The target was a SUKH-4 immunity protein of a Pseudonocardiaceae toxin-antitoxin system, or possibly one domain of it: MTRYTEHQVAVIDNPAARATLTSTGLPDTDAVSFRAAPTITAWDRDPDYAVLGFWNLDEIPVVVHRAEGSVFTAPPWSDEMDPLNASVAAFADSLAAVEGAKPLSKARYGTNANAGDQVHALLRAIDAETLADPYSFWQAVVDDIKSGVYV

The starting design was a 68-residue minibinder: MSPRERNHLAFRIWRRVVVLNLGSVADPAERAAFLAFLRERLREPDRLDPGEPDRGAEILAEFRRAAA

Computed backbone of the complex, before any changes:
Amino acid sequence: MTRYTEHQVAVIDNPAARATLTSTGLPDTDAVSFRAAPTITAWDRDPDYAVLGFWNLDEIPVVVHRAEGSVFTAPPWSDEMDPLNASVAAFADSLAAVEGAKPLSKARYGTNANAGDQVHALLRAIDAETLADPYSFWQAVVDDIKSGVYV
Amino acid sequence: MSPRERNHLAFRIWRRVVVLNLGSVADPAERAAFLAFLRERLREPDRLDPGEPDRGAEILAEFRRAAA
């Protein structure tokens, strides 16, 4: 769990996003291979956004709109960002939900499909819009759980 | 394929390659070069086709042959 000081999140204007980062923080676990940034800084590619952290060995930025508080995944192979979560709180809750669902094993869930269905339900309860999109990052995580990548 | 569909496929390929194979690349310079190679190829992820197991290992082997 990475909790931030007010100074470390000064770049974020959205009050709810600042409150989440200074109180709850971001998971400092390897849930879906996320690494929280040690300090929140404006994103070099578009300074309307700030970097919260990275997926997968620091290769894929996770960014938050500084004013609006919405969260995006920004794959380096694309000029387009993908919506991730409506808020930093929803993003933090989603990371925690997937971590709490581990182990994603057949011993716990019976099948990979059941594991994926359970994670889908947890994520949808937190942020329904991100799971309404069949091509969102979180839907890709669910699809990979169902195919056995996370076991 | 729309940009959203393309990113969805690219994320799935990236996870298979990085999660399953990159840990075996010890040299930091080789790792950085491979990730740059992969990022460029993921602009057209349908050409990589995530298909069956071991496609990630085949992509790494392709990189090493091209770098030789």

The site combined acidic target residues (E59, D82, D133, D143, D144) with aromatic and aliphatic ones (L57, I60, W77, Y135, F137, V149, Y150). Binder helix 1 lay across it, presenting R4, R12 and R15 to aspartates and F11 and W14 to the surface around target I60 and W77. Helix 2 added R39, L42 and R43 near target P76 and W77. All structures and binding effects were computed, not measured. Each trial modified the parent sequence, meaning the best design up to that point.

In trial 1, the R39L variant looked like neither a better nor a worse predicted binder than the parent sequence, and was not kept. This helix 2 position lost its salt bridge to target E59, stayed against P76 and reached W77. The added nonpolar contact may have offset the lost charge pair.

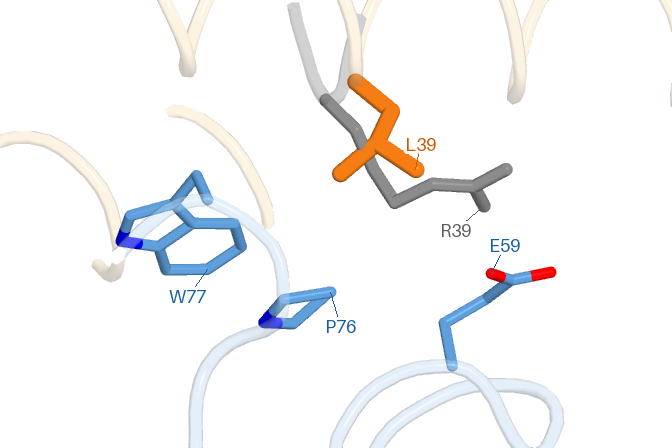
R39L beside target E59, P76 and W77, with the old side chain in gray, the new one in orange and target residues in blue. Throughout, dashed lines are the polar contacts of just the one model drawn; only those that persist from model to model count as bonds in the text.

According to the prediction, the E5P+A10H+L35M variant of trial 2 bound worse than the parent sequence. It could not be placed reliably on the target. Binder E5 had hydrogen-bonded to target Y135, A10 had rested on target W77, and L35 in helix 2 had grazed target E59. Proline cannot form that hydrogen bond, and histidine may have crowded the tryptophan.

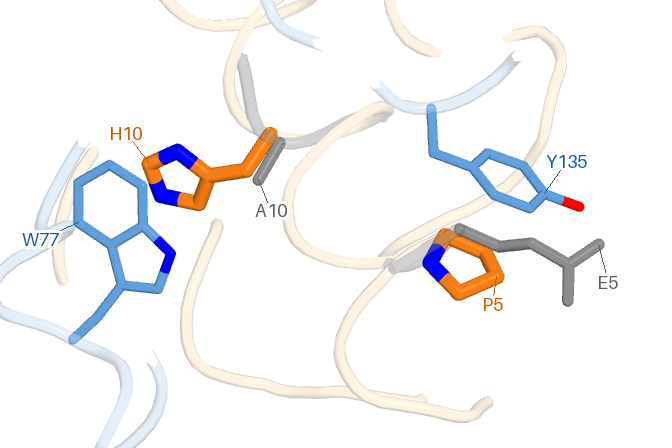
E5P and A10H with target W77 and Y135.

For A10Y+F11S+L42I, in trial 3, the predicted affinity declined, and the binding geometry was uncertain. Binder F11 had lain against target I60, T73, P75, W77 and F137, a space that serine would probably leave unfilled. Binder A10 and L42 had also touched W77, so their replacements may have contributed.

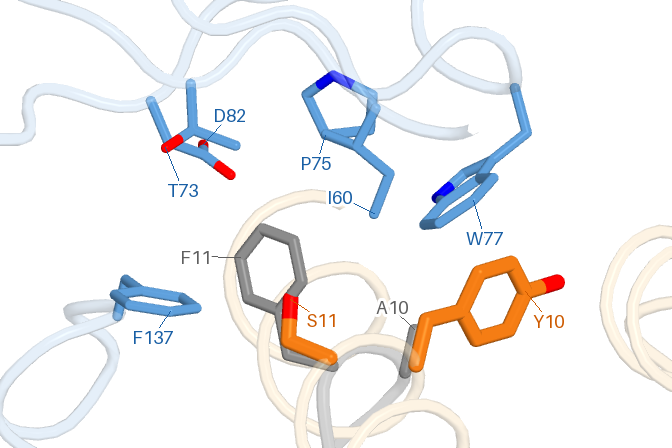
F11S and A10Y with target I60, T73, P75, W77, D82 and F137.

In the R12M+W14R+L42A variant of trial 4, modelled binding was far weaker than in the parent sequence, with no dependable placement. Methionine could not keep the salt bridge from binder R12 to target D144. Arginine put a charge where binder W14 had covered target N56, E59, I60 and W77, and alanine shortened another neighbour of W77. Any of these could have been costly.

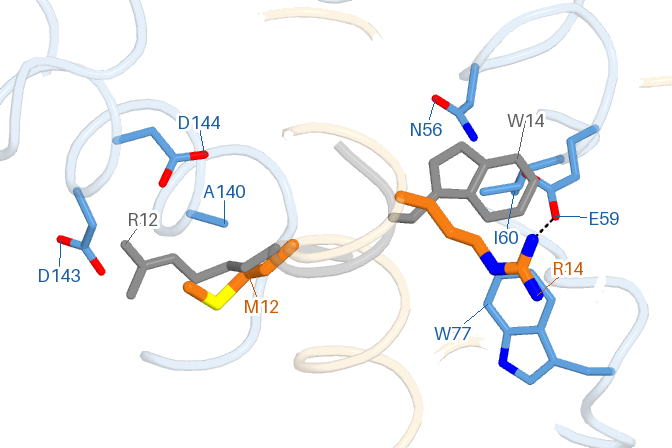
W14R and R12M with target N56, E59, I60, W77, D143 and D144.

Incorporating R4K+L22I+L42F in trial 5 was predicted to reduce affinity. Binder R4 had paired with target D82 and D133, whereas lysine reached only D133. Binder I22, late in helix 1, settled on target L57, and F42 stayed on target W77. Meanwhile, binder F11 shifted from target T73, P75 and W77 toward W55 and A140. The lost salt bridge or this rearrangement may have outweighed the new packing.

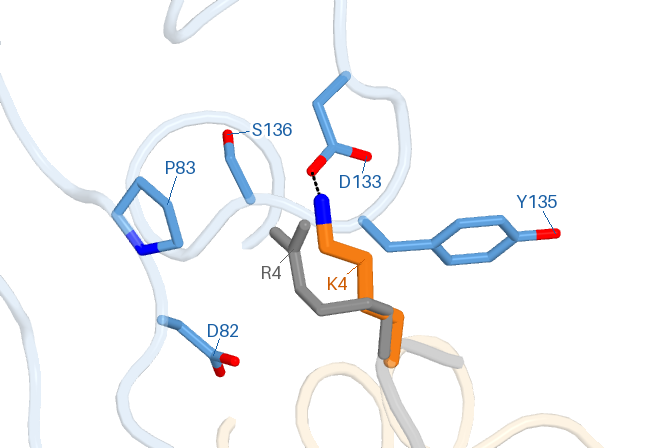
R4K with target D82, P83, D133, Y135 and S136.

In trial 6, the R4N+E5D+R43E variant greatly underperformed the parent sequence in predicted binding, and its position on the target was unresolved. Asparagine removed the charge that had paired with target D82 and D133, aspartate shortened the side chain facing target Y135, and glutamate replaced an arginine lying on target W77. A more negative binder plausibly suited this acidic site poorly.

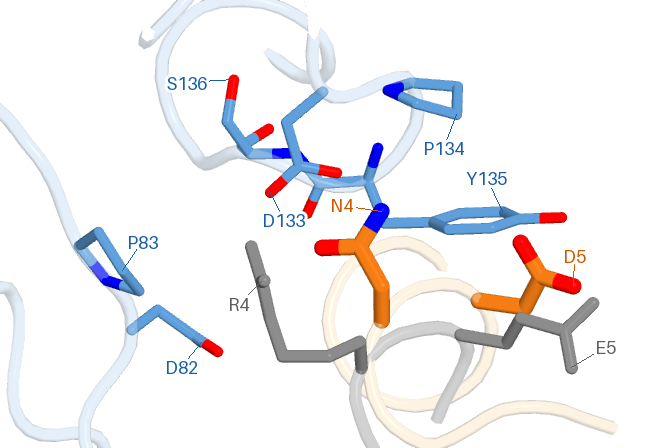
R4N and E5D, laid onto the parent's pose, with target D82, D133 and Y135.

The A10V+W14H+R39A variant of trial 7 looked like a far worse binder in the prediction, which yielded no trustworthy complex. Histidine offered less surface than binder W14 had spread over target I60 and W77, and valine at position 10 is less suited to a helix than alanine. The lost salt bridge from binder R39 to target E59 seemed an insufficient explanation, since R39L had been tolerated.

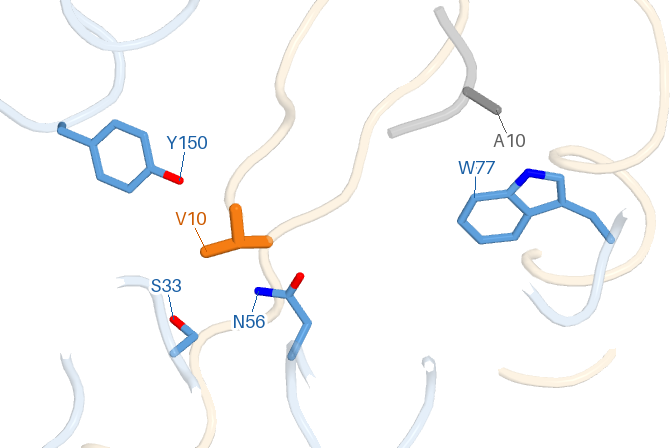
A10V, laid onto the parent's pose, with target S33, N56, W77 and Y150.

According to the prediction, F11N+R16D+L42E, in trial 8, bound far worse than the parent sequence and had no well-defined orientation. Polar or acidic groups replaced the binder side chains that had met target I60 and F137 (position 11), V149 (position 16) and W77 (position 42). Lost hydrophobic packing and charge repulsion were both plausible causes.

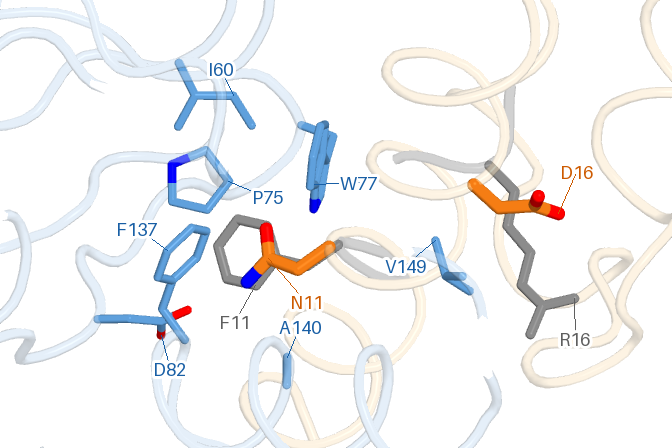
F11N and R16D with target I60, P75, W77, F137 and V149.

For H8Y, in trial 9, the predicted affinity improved, and the variant became the parent sequence. Like histidine, this helix 1 tyrosine lay on target Y135 and A140 and hydrogen-bonded to D143, although it no longer met Q139. Binder V19 gained contact with target V149, while binder E5 lost its hydrogen bond to target Y135. The larger ring may have fitted the surface better while preserving the polar link.

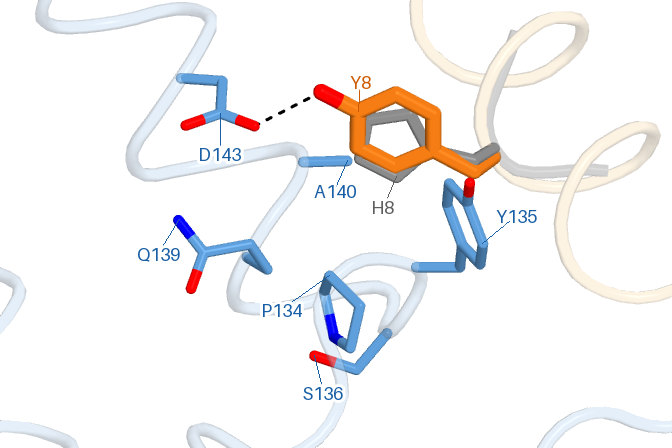
H8Y with target Y135, Q139, A140 and D143.

In the Y8H+W14Y+A26S variant of trial 10, the computed association was weaker than in the parent sequence. Binder H8 and Y14 formed hydrogen bonds to the target backbone at P134 and N56, respectively, and loop position 26 remained without a stable contact. Undoing H8Y probably explained some of the decline, and the smaller ring at position 14 may have added to it.

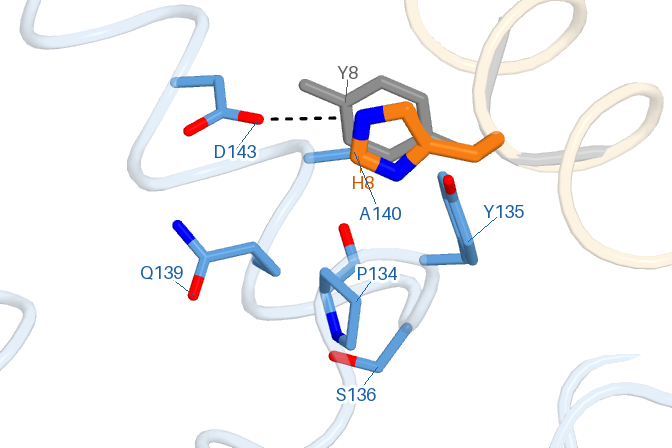
Y8H with target P134, Y135, Q139, A140 and D143.

Incorporating R31I in trial 11 lowered the predicted affinity. This helix 2 arginine had only brushed target L57, and isoleucine made no lasting contact, while binder N7 gained a hydrogen bond to target W77. The contacts did not explain the result, although losing a positive charge near an acidic target may have mattered.

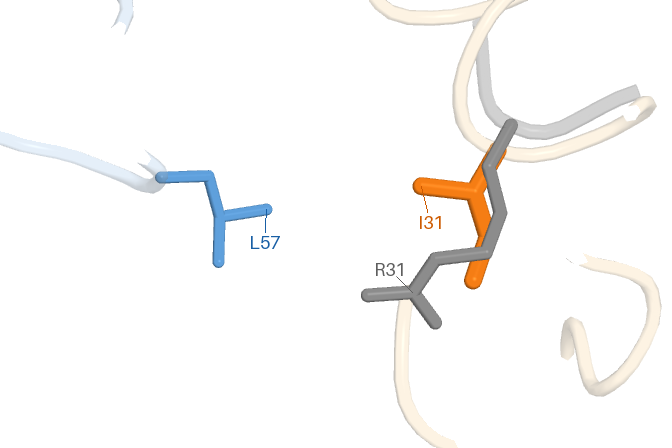
R31I with target L57.

In trial 12, the R15V+R16L+P53L variant's predicted binding paralleled that of the parent sequence, which was retained. Binder V15 still touched target Y150 but lacked the arginine's hydrogen bond to it and its salt bridge to target D144. Binder L16 only skimmed target V149, and position 53 in helix 3 stayed out of the interface. Binder E5 regained its hydrogen bond to target Y135, but the contacts gave no clear reason why the losses were tolerated.

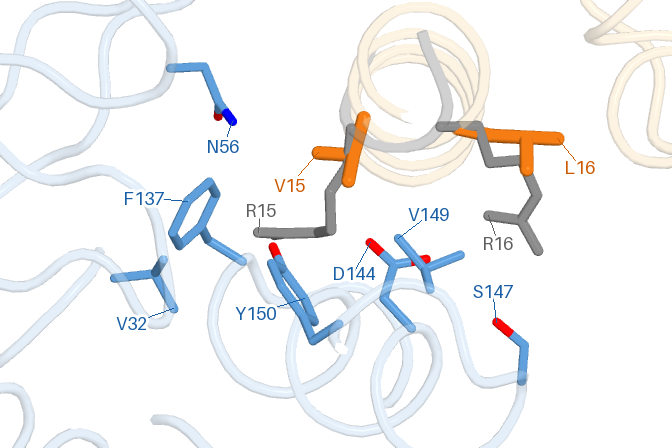
R15V and R16L with target D144, S147, V149 and Y150.

The W14Y+L42F+R43K variant of trial 13 looked like a worse binder than the parent sequence when modelled. Binder Y14 kept target N56, E59 and W77 but lost I60. In helix 2, F42 stayed on target W77, whereas K43 scarcely reached it. Reduced packing may have been responsible, despite new contacts from binder N7 to target W77 and from binder Y8 to target D143.

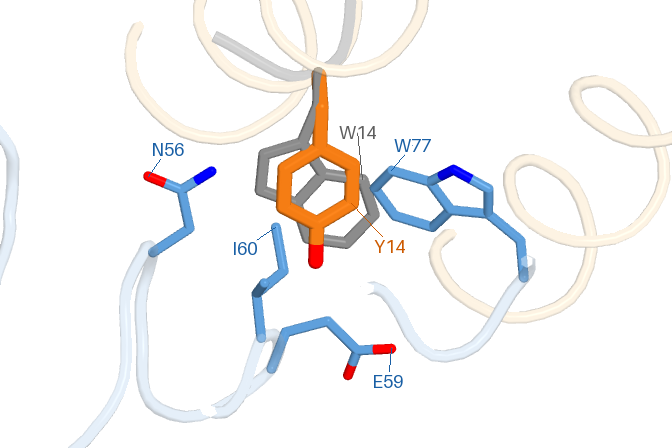
W14Y with target N56, E59, I60 and W77.

According to the prediction, the F11H+L20F+R39L variant of trial 14 bound better than the parent sequence, and all three changes were carried forward. Binder H11 kept a ring against target I60, W77 and F137 while adding a hydrogen bond to D82. F20 in helix 1 rested on target V149, which leucine had hardly reached, and L39 again traded target E59 for W77. Binder R4 also gained target P83, and binder N7 hydrogen-bonded to target W77 and the E80 backbone. Because R39L alone had been neutral, the gain probably involved position 11, position 20 or both.

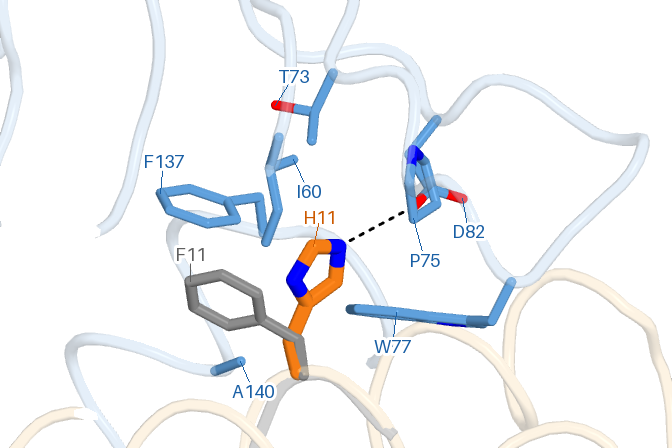
F11H with target I60, W77, D82 and F137.

For R12H, in trial 15, the predicted affinity declined sharply. At this helix 1 position, histidine still touched target D143 and D144, but it lost A140 and made a hydrogen bond in place of the salt bridge to D144. Binder R4, N7 and R15 also lost contacts with target P83, E80 and Y150, respectively. This single change suggested that the aspartate pair favored a long, positively charged partner.

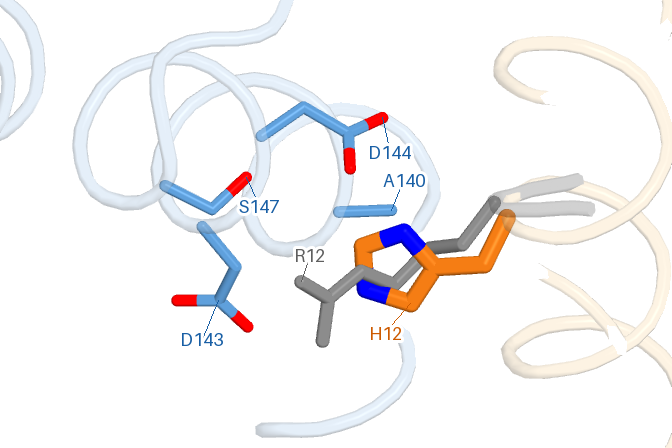
R12H with target A140, D143, D144 and S147.

In the N7Q+L48V+G56S variant of trial 16, modelled binding was about as strong as in the parent sequence, so the changes were not adopted. Glutamine in helix 1 reproduced the asparagine's hydrogen bonds to target W77, S78, D82 and the E80 backbone. Binder positions 48 (loop) and 56 (helix 3) made no persistent contact. Binder P3, R4 and H11 drew away from target E80, P83 and I60, respectively, at no evident net cost.

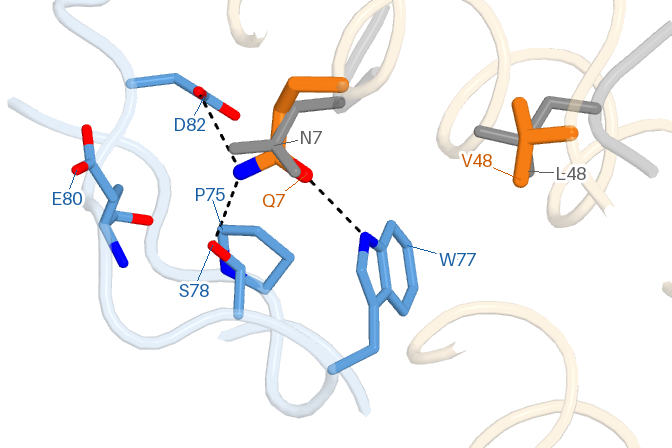
N7Q and L48V with target P75, W77, S78, E80 and D82.

Incorporating E5I+A10K+R15S in trial 17 was predicted to reduce affinity greatly, and left the bound arrangement in doubt. Serine was probably too short to follow binder R15 across target V141, D144, V149 and Y150. However, valine had been tolerated there in trial 12, so a bulky lysine beside target W77, or isoleucine beside target Y135, may have mattered as much.

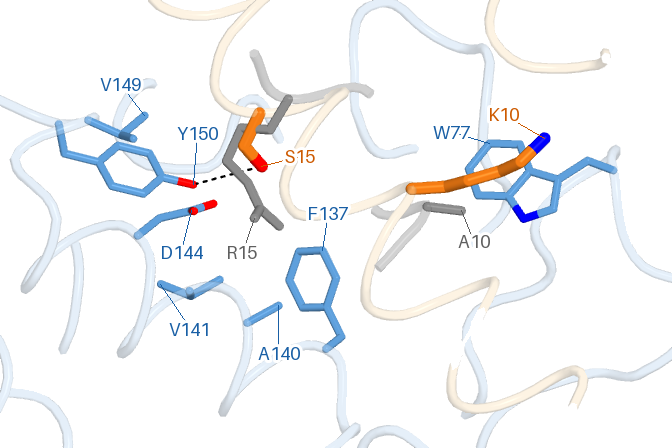
R15S and A10K with target W77, V141, D144, V149 and Y150.

In trial 18, the N7Q+D46A+D49S variant outperformed the parent sequence in predicted binding and replaced it. Binder Q7 again kept the hydrogen bonds to target W77, S78, E80 and D82, while binder P3 and R4 lost their packing on target E80 and P83. Binder loop positions 46 and 49 had no stable target contact before or after, so direct contacts did not explain the gain. Since N7Q had also appeared in a neutral variant, reduced repulsion after removal of the aspartates was a reasonable inference.

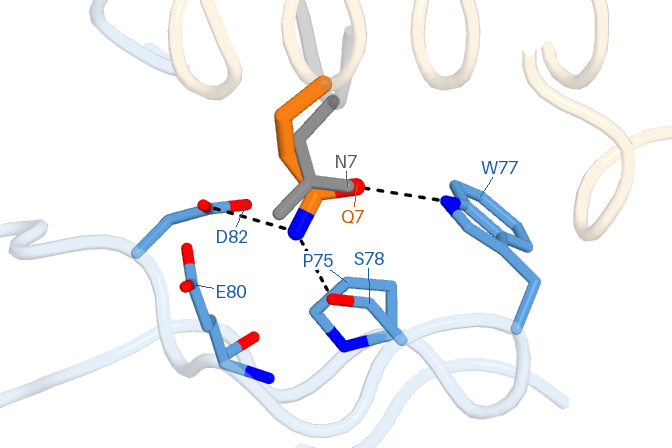
N7Q with target P75, W77, S78, E80 and D82.

The R4L+Q7Y+F20M variant of trial 19 looked like a far worse predicted binder than the parent sequence and could not be positioned with confidence. Leucine could not pair with target D133, tyrosine was probably too bulky for the polar network around target S78 and D82, and methionine removed the ring on target V149. Their individual effects were not separated.

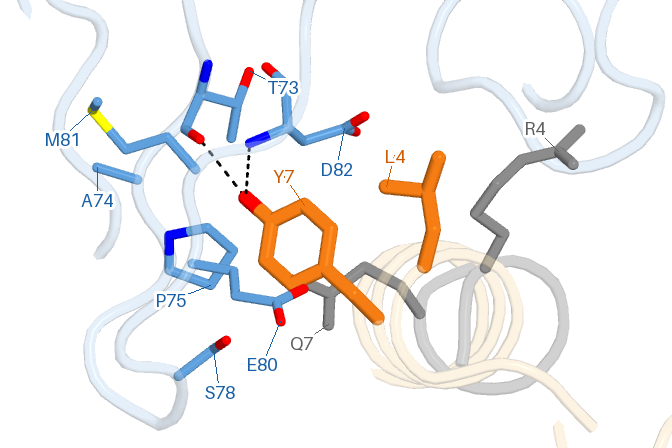
Q7Y and R4L with target P75, S78, E80 and D82.

The best design came from trial 18, carried N7Q+H8Y+F11H+L20F+R39L+D46A+D49S, and was predicted to bind far better than the starting design: MSPRERQYLAHRIWRRVVVFNLGSVADPAERAAFLAFLLERLREPARLSPGEPDRGAEILAEFRRAAA

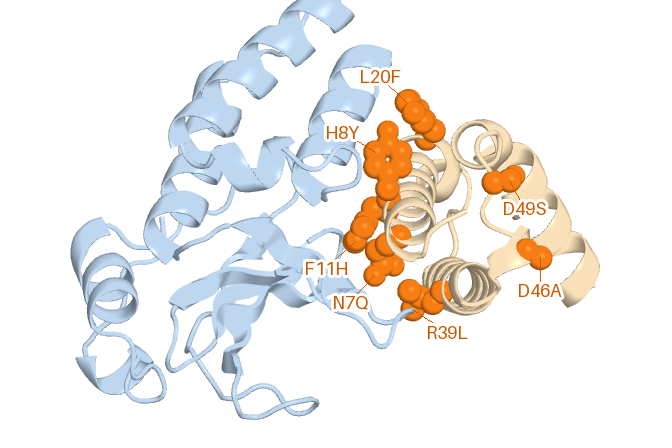
The final complex, with the target in pale blue, the binder in pale orange and side chains that differ from the start as orange spheres.

Overall, the predictions favored a binder whose first helix matched the target's aspartates with positive charges and hydrogen bonds while covering the nonpolar surface between them. Single changes gave the clearest support for arginine at binder position 12, facing target D144, and tyrosine at position 8, against target Y135 and D143. Combined changes pointed to arginine at position 4 near target D133, an amide at 7 near target S78 and D82, and tryptophan at 14 over target I60 and W77. They also favored rings at binder positions 11 and 20, with histidine able to reach target D82 and phenylalanine covering target V149. Target W77 was well accommodated by the binder's small A10 together with L39, L42 and R43, whereas the salt bridges of binder R15 and R39 appeared dispensable.

The predictions disfavored variants that put a small polar residue at binder position 11, enlarged position 10, or replaced R4, R12 or W14, although most of that evidence came from grouped changes. Variants with added acidic residues also fared poorly, and the predictions were consistent with keeping the binder's negative charge low even outside the interface.